# Antibody Fv design against a PqqD family protein from Eubacteriales

Target sequence: MSDRNKKSGNYLDRIPVRAEHILWTVEESGLVTLDVENRGIFHRFAQRFFHKPKISHIHLDPMGSFVWCLIDGSRDILNLSASVKERFGEEASPLYERLSKYFQVLHSYGFISFR

Starting Fv, with heavy and light chains each numbered sequentially: VH: QVQLPESGPRLVKPSETLSLTCSVSGESISSSSSLWTWIRQHPGKGLEWIGNINHSGSTNYSPSLKTRLTISIDTSKNQFYLRLNSATAADTAVYYCARVSLRSDMGIPFFGGLDVWGQGTTVTVSS VL: DIVMTQSPLSLPVTPGEPASISCRSSQSLLDSDGLGSLDWYLQKPGQSPQLLIYLIKFRASGVPDRFSGSGSGTYFTLKISRVEAEDVGVYYCMQSLDDQITFGQGTKVEIK

All structures and binding effects described here are computed, and none has been measured.

## 1. Heavy Ile108Tyr/light Ser96Met

With heavy Ile108Tyr/light Ser96Met, predicted binding is greatly reduced. In the starting design, heavy Ile108 of CDR-H3 rests against a largely hydrophobic patch formed by target Ile58, Tyr102, Val105, Leu106 and Tyr109, while light Ser96 of CDR-L3 has no stable contact. The variant cannot be placed reliably on the target. Tyrosine may be too bulky for the patch, although the paired edits leave the cause open. The starting design remains the baseline.

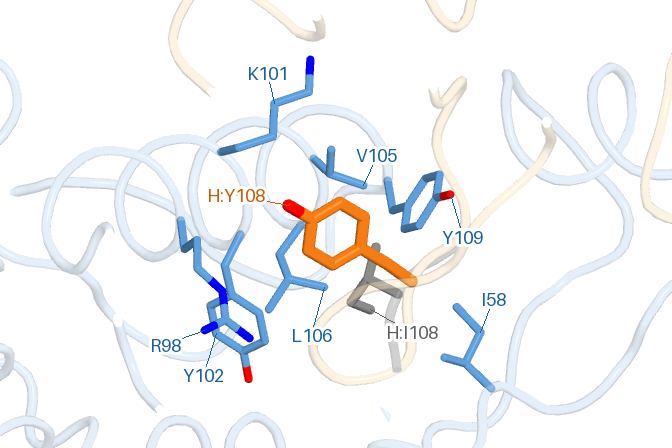
Heavy Ile108Tyr near target Ile58, Tyr102, Val105, Leu106 and Tyr109, with the old side chain gray, the new one orange and the target blue. Each close-up shows one of several predicted models, with close polar atoms joined by dashes; some don't hold up in repeat predictions, and the text doesn't count them.

## 2. Light Gly34Arg

Light Gly34Arg is expected to enhance affinity. The CDR-L1 glycine makes no lasting contact, whereas arginine reaches target His107 and Ser108 and hydrogen-bonds to the histidine. Its neighbors also engage: light Asp33 forms a salt bridge with target Arg14, and light Leu35 gains packing against target Gln104 and a backbone hydrogen bond with Ser108. Replacing a flexible glycine with a long side chain probably helps seat the whole loop. The edit enters the baseline.

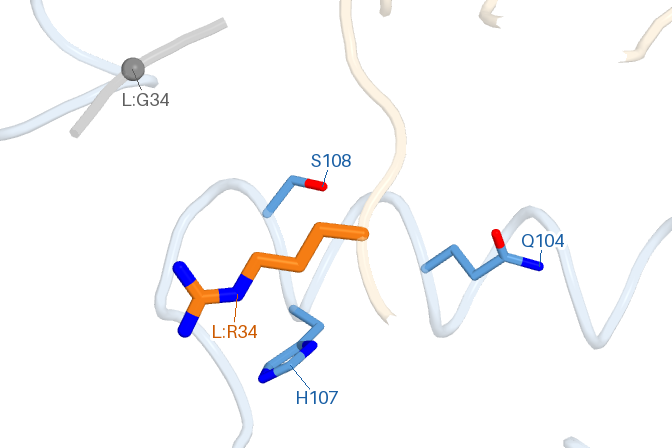
Light Gly34Arg beside target Gln104, His107 and Ser108, with the old binder superposed on the new pose.

## 3. Light Arg34Gly/Asp98Glu

Light Arg34Gly/Asp98Glu gives a poorer predicted binder. Restoring glycine removes the contacts of position 34 with target His107 and Ser108, and light Leu35 loses its backbone hydrogen bond with Ser108. In CDR-L3, glutamate keeps the backbone hydrogen bond that aspartate makes with target Arg48. The reversion is the likelier cause, since it undoes the preceding gain. Neither edit is kept.

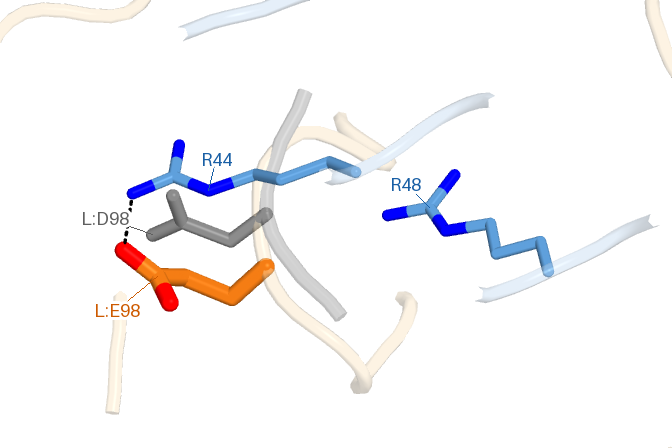
Light Asp98Glu with target Arg44 and Arg48.

## 4. Heavy Met106Phe/Ile108Leu/Phe111Glu

Predicted binding is improved by heavy Met106Phe/Ile108Leu/Phe111Glu, all in CDR-H3. Phe106 preserves methionine's main-chain hydrogen bond with target Asp61 and its packing against Met63, Gly64, Leu99 and Tyr102, while exchanging Val67 for Arg98. Leu108 no longer reaches target Ile58 but covers the rest of its patch, and heavy Gly107 gains a backbone hydrogen bond to target Asp61. Glu111 gives up phenylalanine's packing on target Phe45 and Phe49 and finds no consistent partner.

A rigid ring and a differently branched aliphatic side chain may fit this surface more closely, but no edit can be credited individually. All three are carried forward.

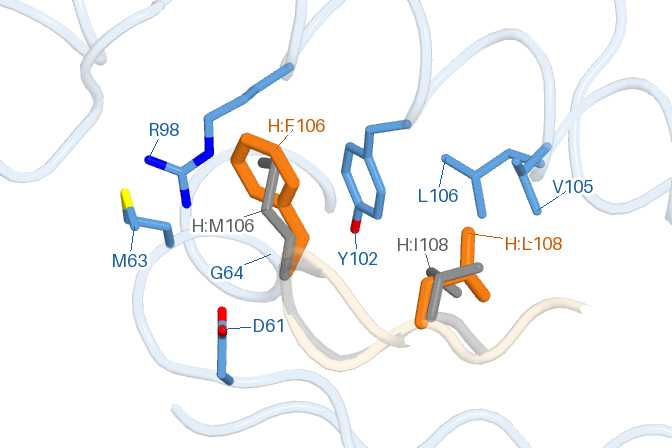
Heavy Met106Phe/Ile108Leu among target Asp61, Met63, Gly64, Arg98, Tyr102, Val105 and Leu106.

## 5. Light Asp33Gln/Arg34Ser

Light Asp33Gln/Arg34Ser leaves predicted binding essentially unchanged. Gln33 loses the salt bridge with target Arg14, retains its contacts with His107 and adds a main-chain hydrogen bond with Ser108. Ser34 still touches target Ser108 but no longer His107. Neutral polar residues can apparently replace this charged pair, perhaps because backbone bonding compensates. The baseline is retained.

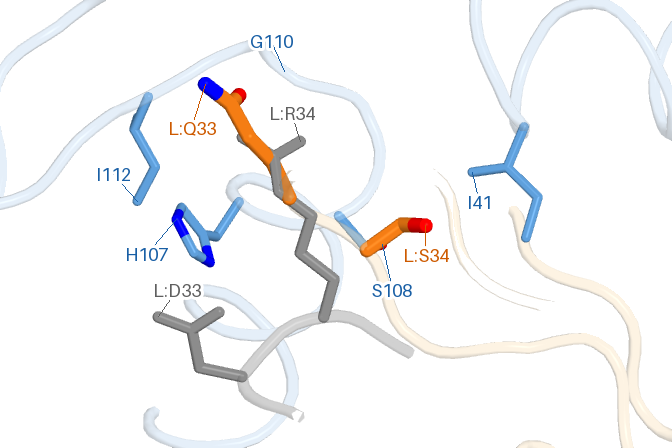
Light Asp33Gln/Arg34Ser near target Ile41, His107 and Ser108, with the old binder superposed on the new pose.

## 6. Heavy Asp105Gln/light Asp98Tyr

The pair heavy Asp105Gln/light Asp98Tyr is computed to be strongly unfavorable. In CDR-H3, the salt bridge from heavy Asp105 to target Arg98 gives way to a neutral hydrogen bond and packing. Light Asp98 only grazes target Arg44, and tyrosine makes no stable contact there. The binder shifts, losing light-chain contacts with target Gln104, Val105 and Ser108. Both edits remove negative charge near target arginines, which may explain the decline, and both are discarded.

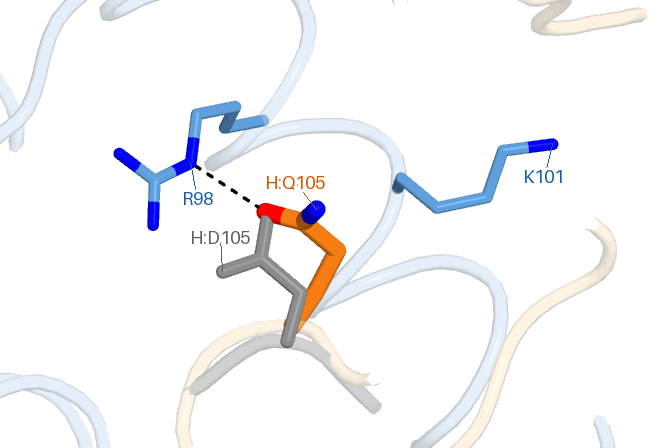
Heavy Asp105Gln with target Arg98 and Lys101.

## 7. Heavy Phe106Leu/light Arg34Gly/Phe58Ile

The variant carrying heavy Phe106Leu and light Arg34Gly/Phe58Ile is predicted to bind more weakly. Heavy Leu106 keeps the bond with target Asp61 but falls short of Arg98 and Leu99. Light Gly34 again offers no contact, and in CDR-L2, light Ile58 lies against target Gln104 and Val105 where phenylalanine lay against Lys101. The pose moves and the salt bridge with target Arg14 breaks. Smaller side chains plausibly leave these sites underfilled, though their effects cannot be separated. The baseline stands.

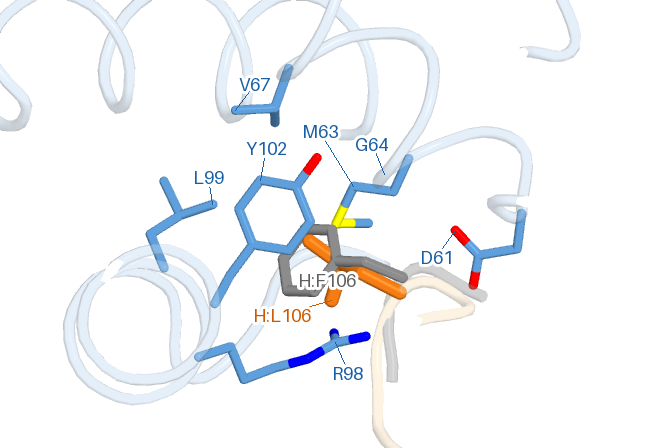
Heavy Phe106Leu among target Asp61, Met63, Gly64, Arg98, Leu99 and Tyr102.

## 8. Heavy Gly107Met

Heavy Gly107Met alone is expected to reduce affinity sharply. Glycine, between Phe106 and Leu108 in CDR-H3, hydrogen-bonds through its backbone to target Asp61. Methionine instead contacts target Ile58, Leu60, Tyr102, Val105 and Leu106, much of the patch that Leu108 occupies in the baseline, and the binder adopts a different pose. The original arrangement probably needs glycine's small size or backbone freedom, a need that new hydrophobic contacts do not offset. Gly107 stays.

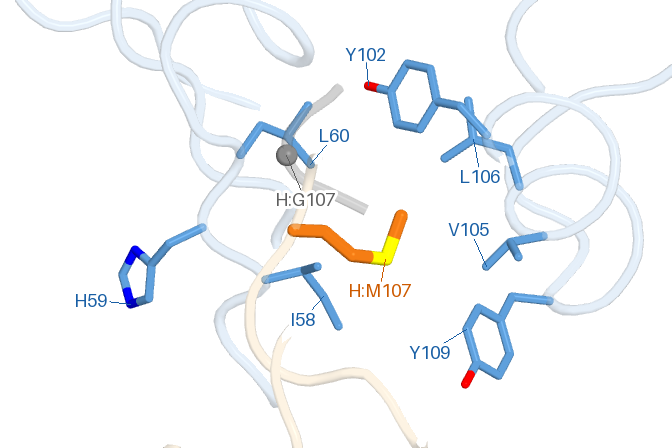
Heavy Gly107Met near target Ile58, Leu60, Tyr102, Val105 and Leu106, with the old binder superposed on the new pose.

## 9. Heavy Phe106Leu/Glu111Leu/light Leu35Ile

Predicted binding is reduced with heavy Phe106Leu/Glu111Leu and light Leu35Ile. Heavy Leu106 again misses target Leu99, while heavy Leu111 picks up Phe45. Light Ile35 contacts target Tyr109 in place of Gln104 and Val105. As the pose shifts, light Asp33 and Arg34 lose their hold on target Arg14 and Ser108, respectively. Isoleucine's branching near the backbone may unsettle CDR-L1, but the smaller residue at heavy 106 could also be responsible. None of the edits is adopted.

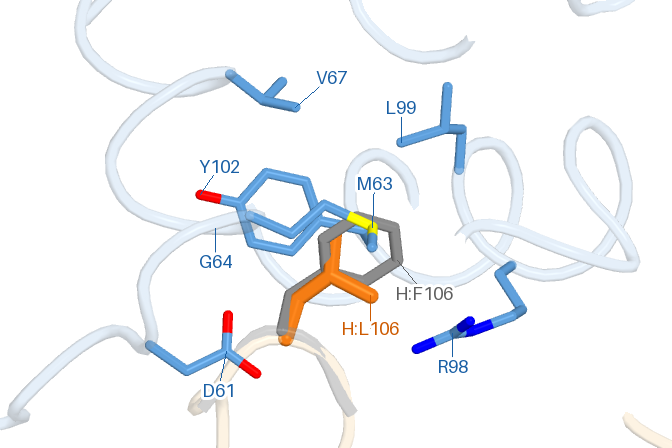
Heavy Phe106Leu with target Asp61, Met63, Gly64, Arg98, Leu99 and Tyr102.

## 10. Heavy Asn54Arg/Val100Asp

Heavy Asn54Arg/Val100Asp yields a better predicted binder. Neither original residue holds a steady contact. Arg54, in CDR-H2, now hydrogen-bonds to the backbone of target Gln47 and Arg48 and lies against His51. Asp100, in CDR-H3, forms a salt bridge with target Arg48, which light Ser96 also comes to engage.

These target residues lie at the end of a helix, where exposed carbonyls suit an arginine donor, while the carboxylate complements the Arg48 side chain. Either edit or both may supply the gain, and the pair joins the baseline.

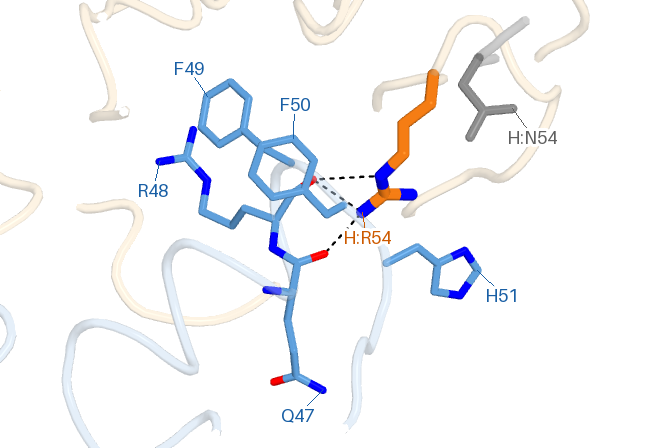
Heavy Asn54Arg beside target Gln47, Arg48, Phe49, Phe50 and His51.

## 11. Heavy Leu108Tyr

Heavy Leu108Tyr is computed to be highly unfavorable. Leucine sits against target Tyr102, Val105, Leu106 and Tyr109, whereas the tyrosine variant has no dependable pose. As in trial 1, the complex becomes uncertain, and here tyrosine is the only edit. The site accepts isoleucine and leucine, so it probably lacks room for a ring with a polar hydroxyl. Leu108 is retained.

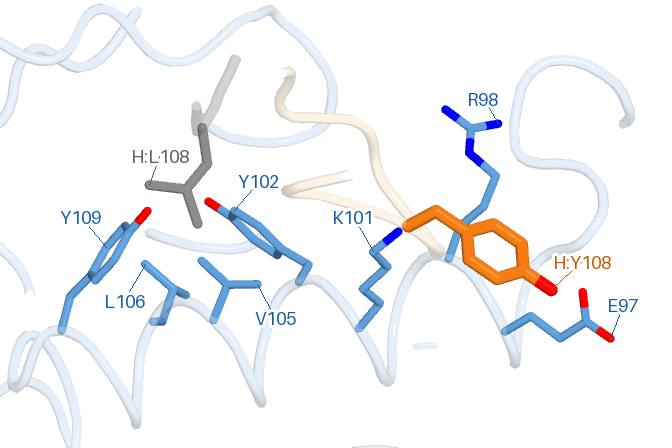
Heavy Leu108Tyr near target Tyr102, Val105, Leu106 and Tyr109, with the variant superposed on the earlier pose.

## 12. Light Asp33Lys/Leu35Met/Ser96Gln

With light Asp33Lys/Leu35Met/Ser96Gln, the Fv is predicted to bind much more weakly. Lys33 loses the salt bridge to target Arg14 and merely brushes Gly40. Met35 leaves target Gln104, Val105 and Ser108 for Ile41, and Gln96 contacts target Arg44 instead of Arg48. The displaced binder also loses heavy-chain packing on target Phe49, Phe50 and His51. Because a neutral residue at light 33 is tolerated in trial 5, repulsion from target Arg14 or the other two edits are likelier causes than the missing salt bridge alone. The baseline is unchanged.

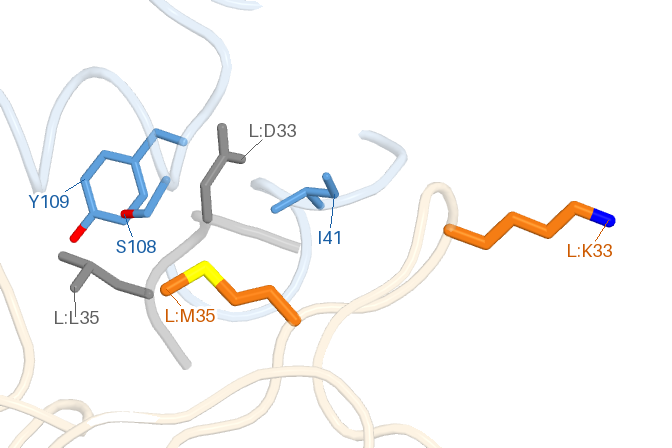
Light Asp33Lys/Leu35Met near target Ile41, Ser108 and Tyr109, with the old binder superposed on the new pose.

## 13. Heavy Ser101Asn/light Phe58Ile/Leu97Asn

Combining heavy Ser101Asn with light Phe58Ile/Leu97Asn produces a far poorer predicted binder. Heavy Ser101 in CDR-H3 and light Leu97 in CDR-L3 make only marginal contact with target Phe49 and Arg44, respectively, while light Phe58 rests on target Lys101. None of the replacements keeps a stable contact. The pose shifts, separating heavy Leu35 of CDR-H1 from target Arg48 and Phe49 and breaking the bond from heavy Arg54 to Arg48. The edited residues' few contacts do not readily explain so large an effect, and altered loop shape may contribute. The edits are dropped.

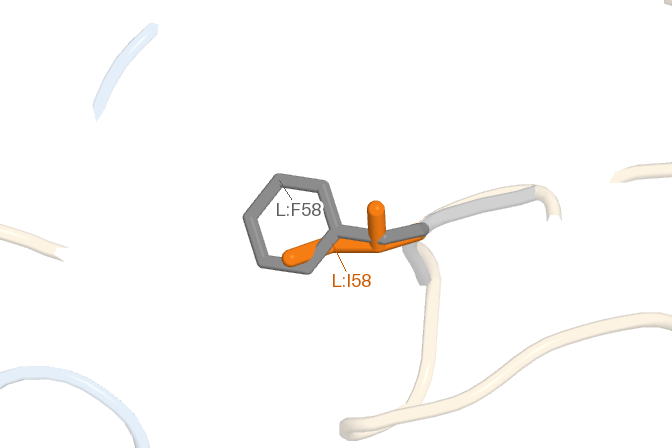
Light Phe58Ile, with the old binder superposed on the new pose and no target residue near enough to be drawn.

## 14. Heavy Arg54Phe/light Leu35Ile

Heavy Arg54Phe/light Leu35Ile is expected to reduce affinity. Phenylalanine contacts target Arg48 but cannot donate arginine's hydrogen bonds to the helix end. Light Ile35 trades leucine's packing and backbone bond for glancing contacts with target Gly40, Ile41, Ser108 and Tyr109. The binder shifts and loses contacts with target Arg14, Phe49 and Phe50. Either edit could account for the result, and neither is carried forward.

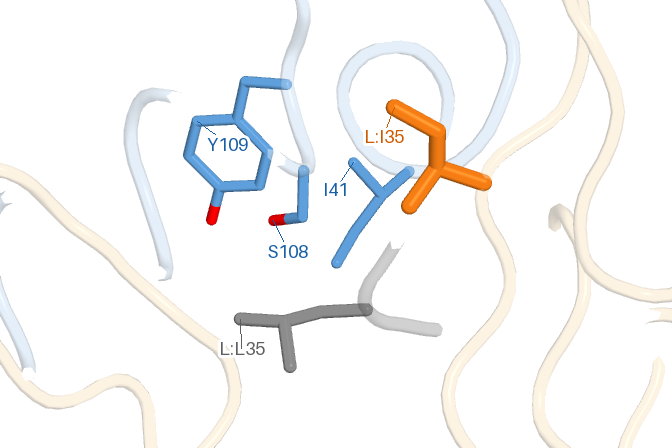
Light Leu35Ile near target Ile41, Ser108 and Tyr109, with the old binder superposed on the new pose.

## The final design and the target's preferences

The best design is the baseline set in trial 10, carrying heavy Asn54Arg/Val100Asp/Met106Phe/Ile108Leu/Phe111Glu and light Gly34Arg. It is predicted to bind much more tightly than the starting Fv, and its interface is modelled with confidence.

Final sequence: VH: QVQLPESGPRLVKPSETLSLTCSVSGESISSSSSLWTWIRQHPGKGLEWIGNIRHSGSTNYSPSLKTRLTISIDTSKNQFYLRLNSATAADTAVYYCARDSLRSDFGLPFEGGLDVWGQGTTVTVSS VL: DIVMTQSPLSLPVTPGEPASISCRSSQSLLDSDRLGSLDWYLQKPGQSPQLLIYLIKFRASGVPDRFSGSGSGTYFTLKISRVEAEDVGVYYCMQSLDDQITFGQGTKVEIK

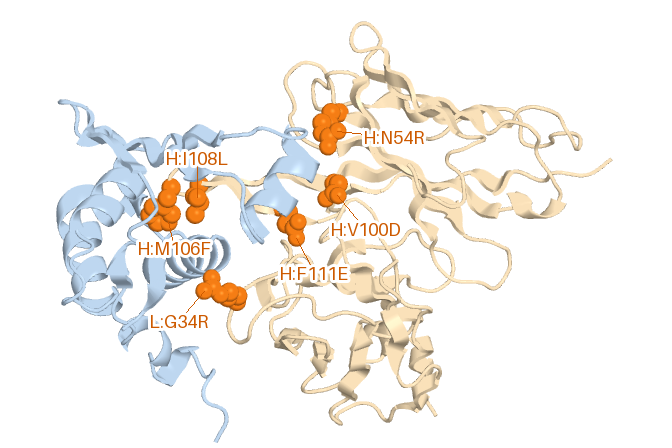
The final complex, with the target pale blue, the binder pale orange and side chains that differ from the start shown as orange spheres.

The predictions favor a CDR-H3 that fits closely against the hydrophobic surface around target Tyr102. This means a large nonpolar residue such as phenylalanine at heavy 106, glycine at 107 and a medium aliphatic residue at 108, with backbone hydrogen bonds to target Asp61 and Tyr109. Heavy Phe110 covers target Lys101 and Val105, and heavy Leu102 covers Phe45, Phe49 and Phe50, although neither is varied here.

Around this core, the models favor acidic partners for target arginines: heavy Asp105 for Arg98, and heavy Asp100 and Glu111 for Arg48, with which both form salt bridges in the final complex. Heavy 54 suits a long hydrogen-bond donor that reaches the backbone of target Gln47 and Arg48. On the light chain, the preference is for polar side chains at 33 and 34 near target His107 and Ser108, leucine at 35 and phenylalanine at 58.

The clearest changes to avoid, as computed, are tyrosine at heavy 108, methionine at heavy 107 and glycine at light 34. On the weaker evidence of combined edits, the predictions also disfavor shrinking heavy Phe106 or light Phe58, neutralizing heavy Asp105, replacing light Leu35 and placing a positive charge at light 33.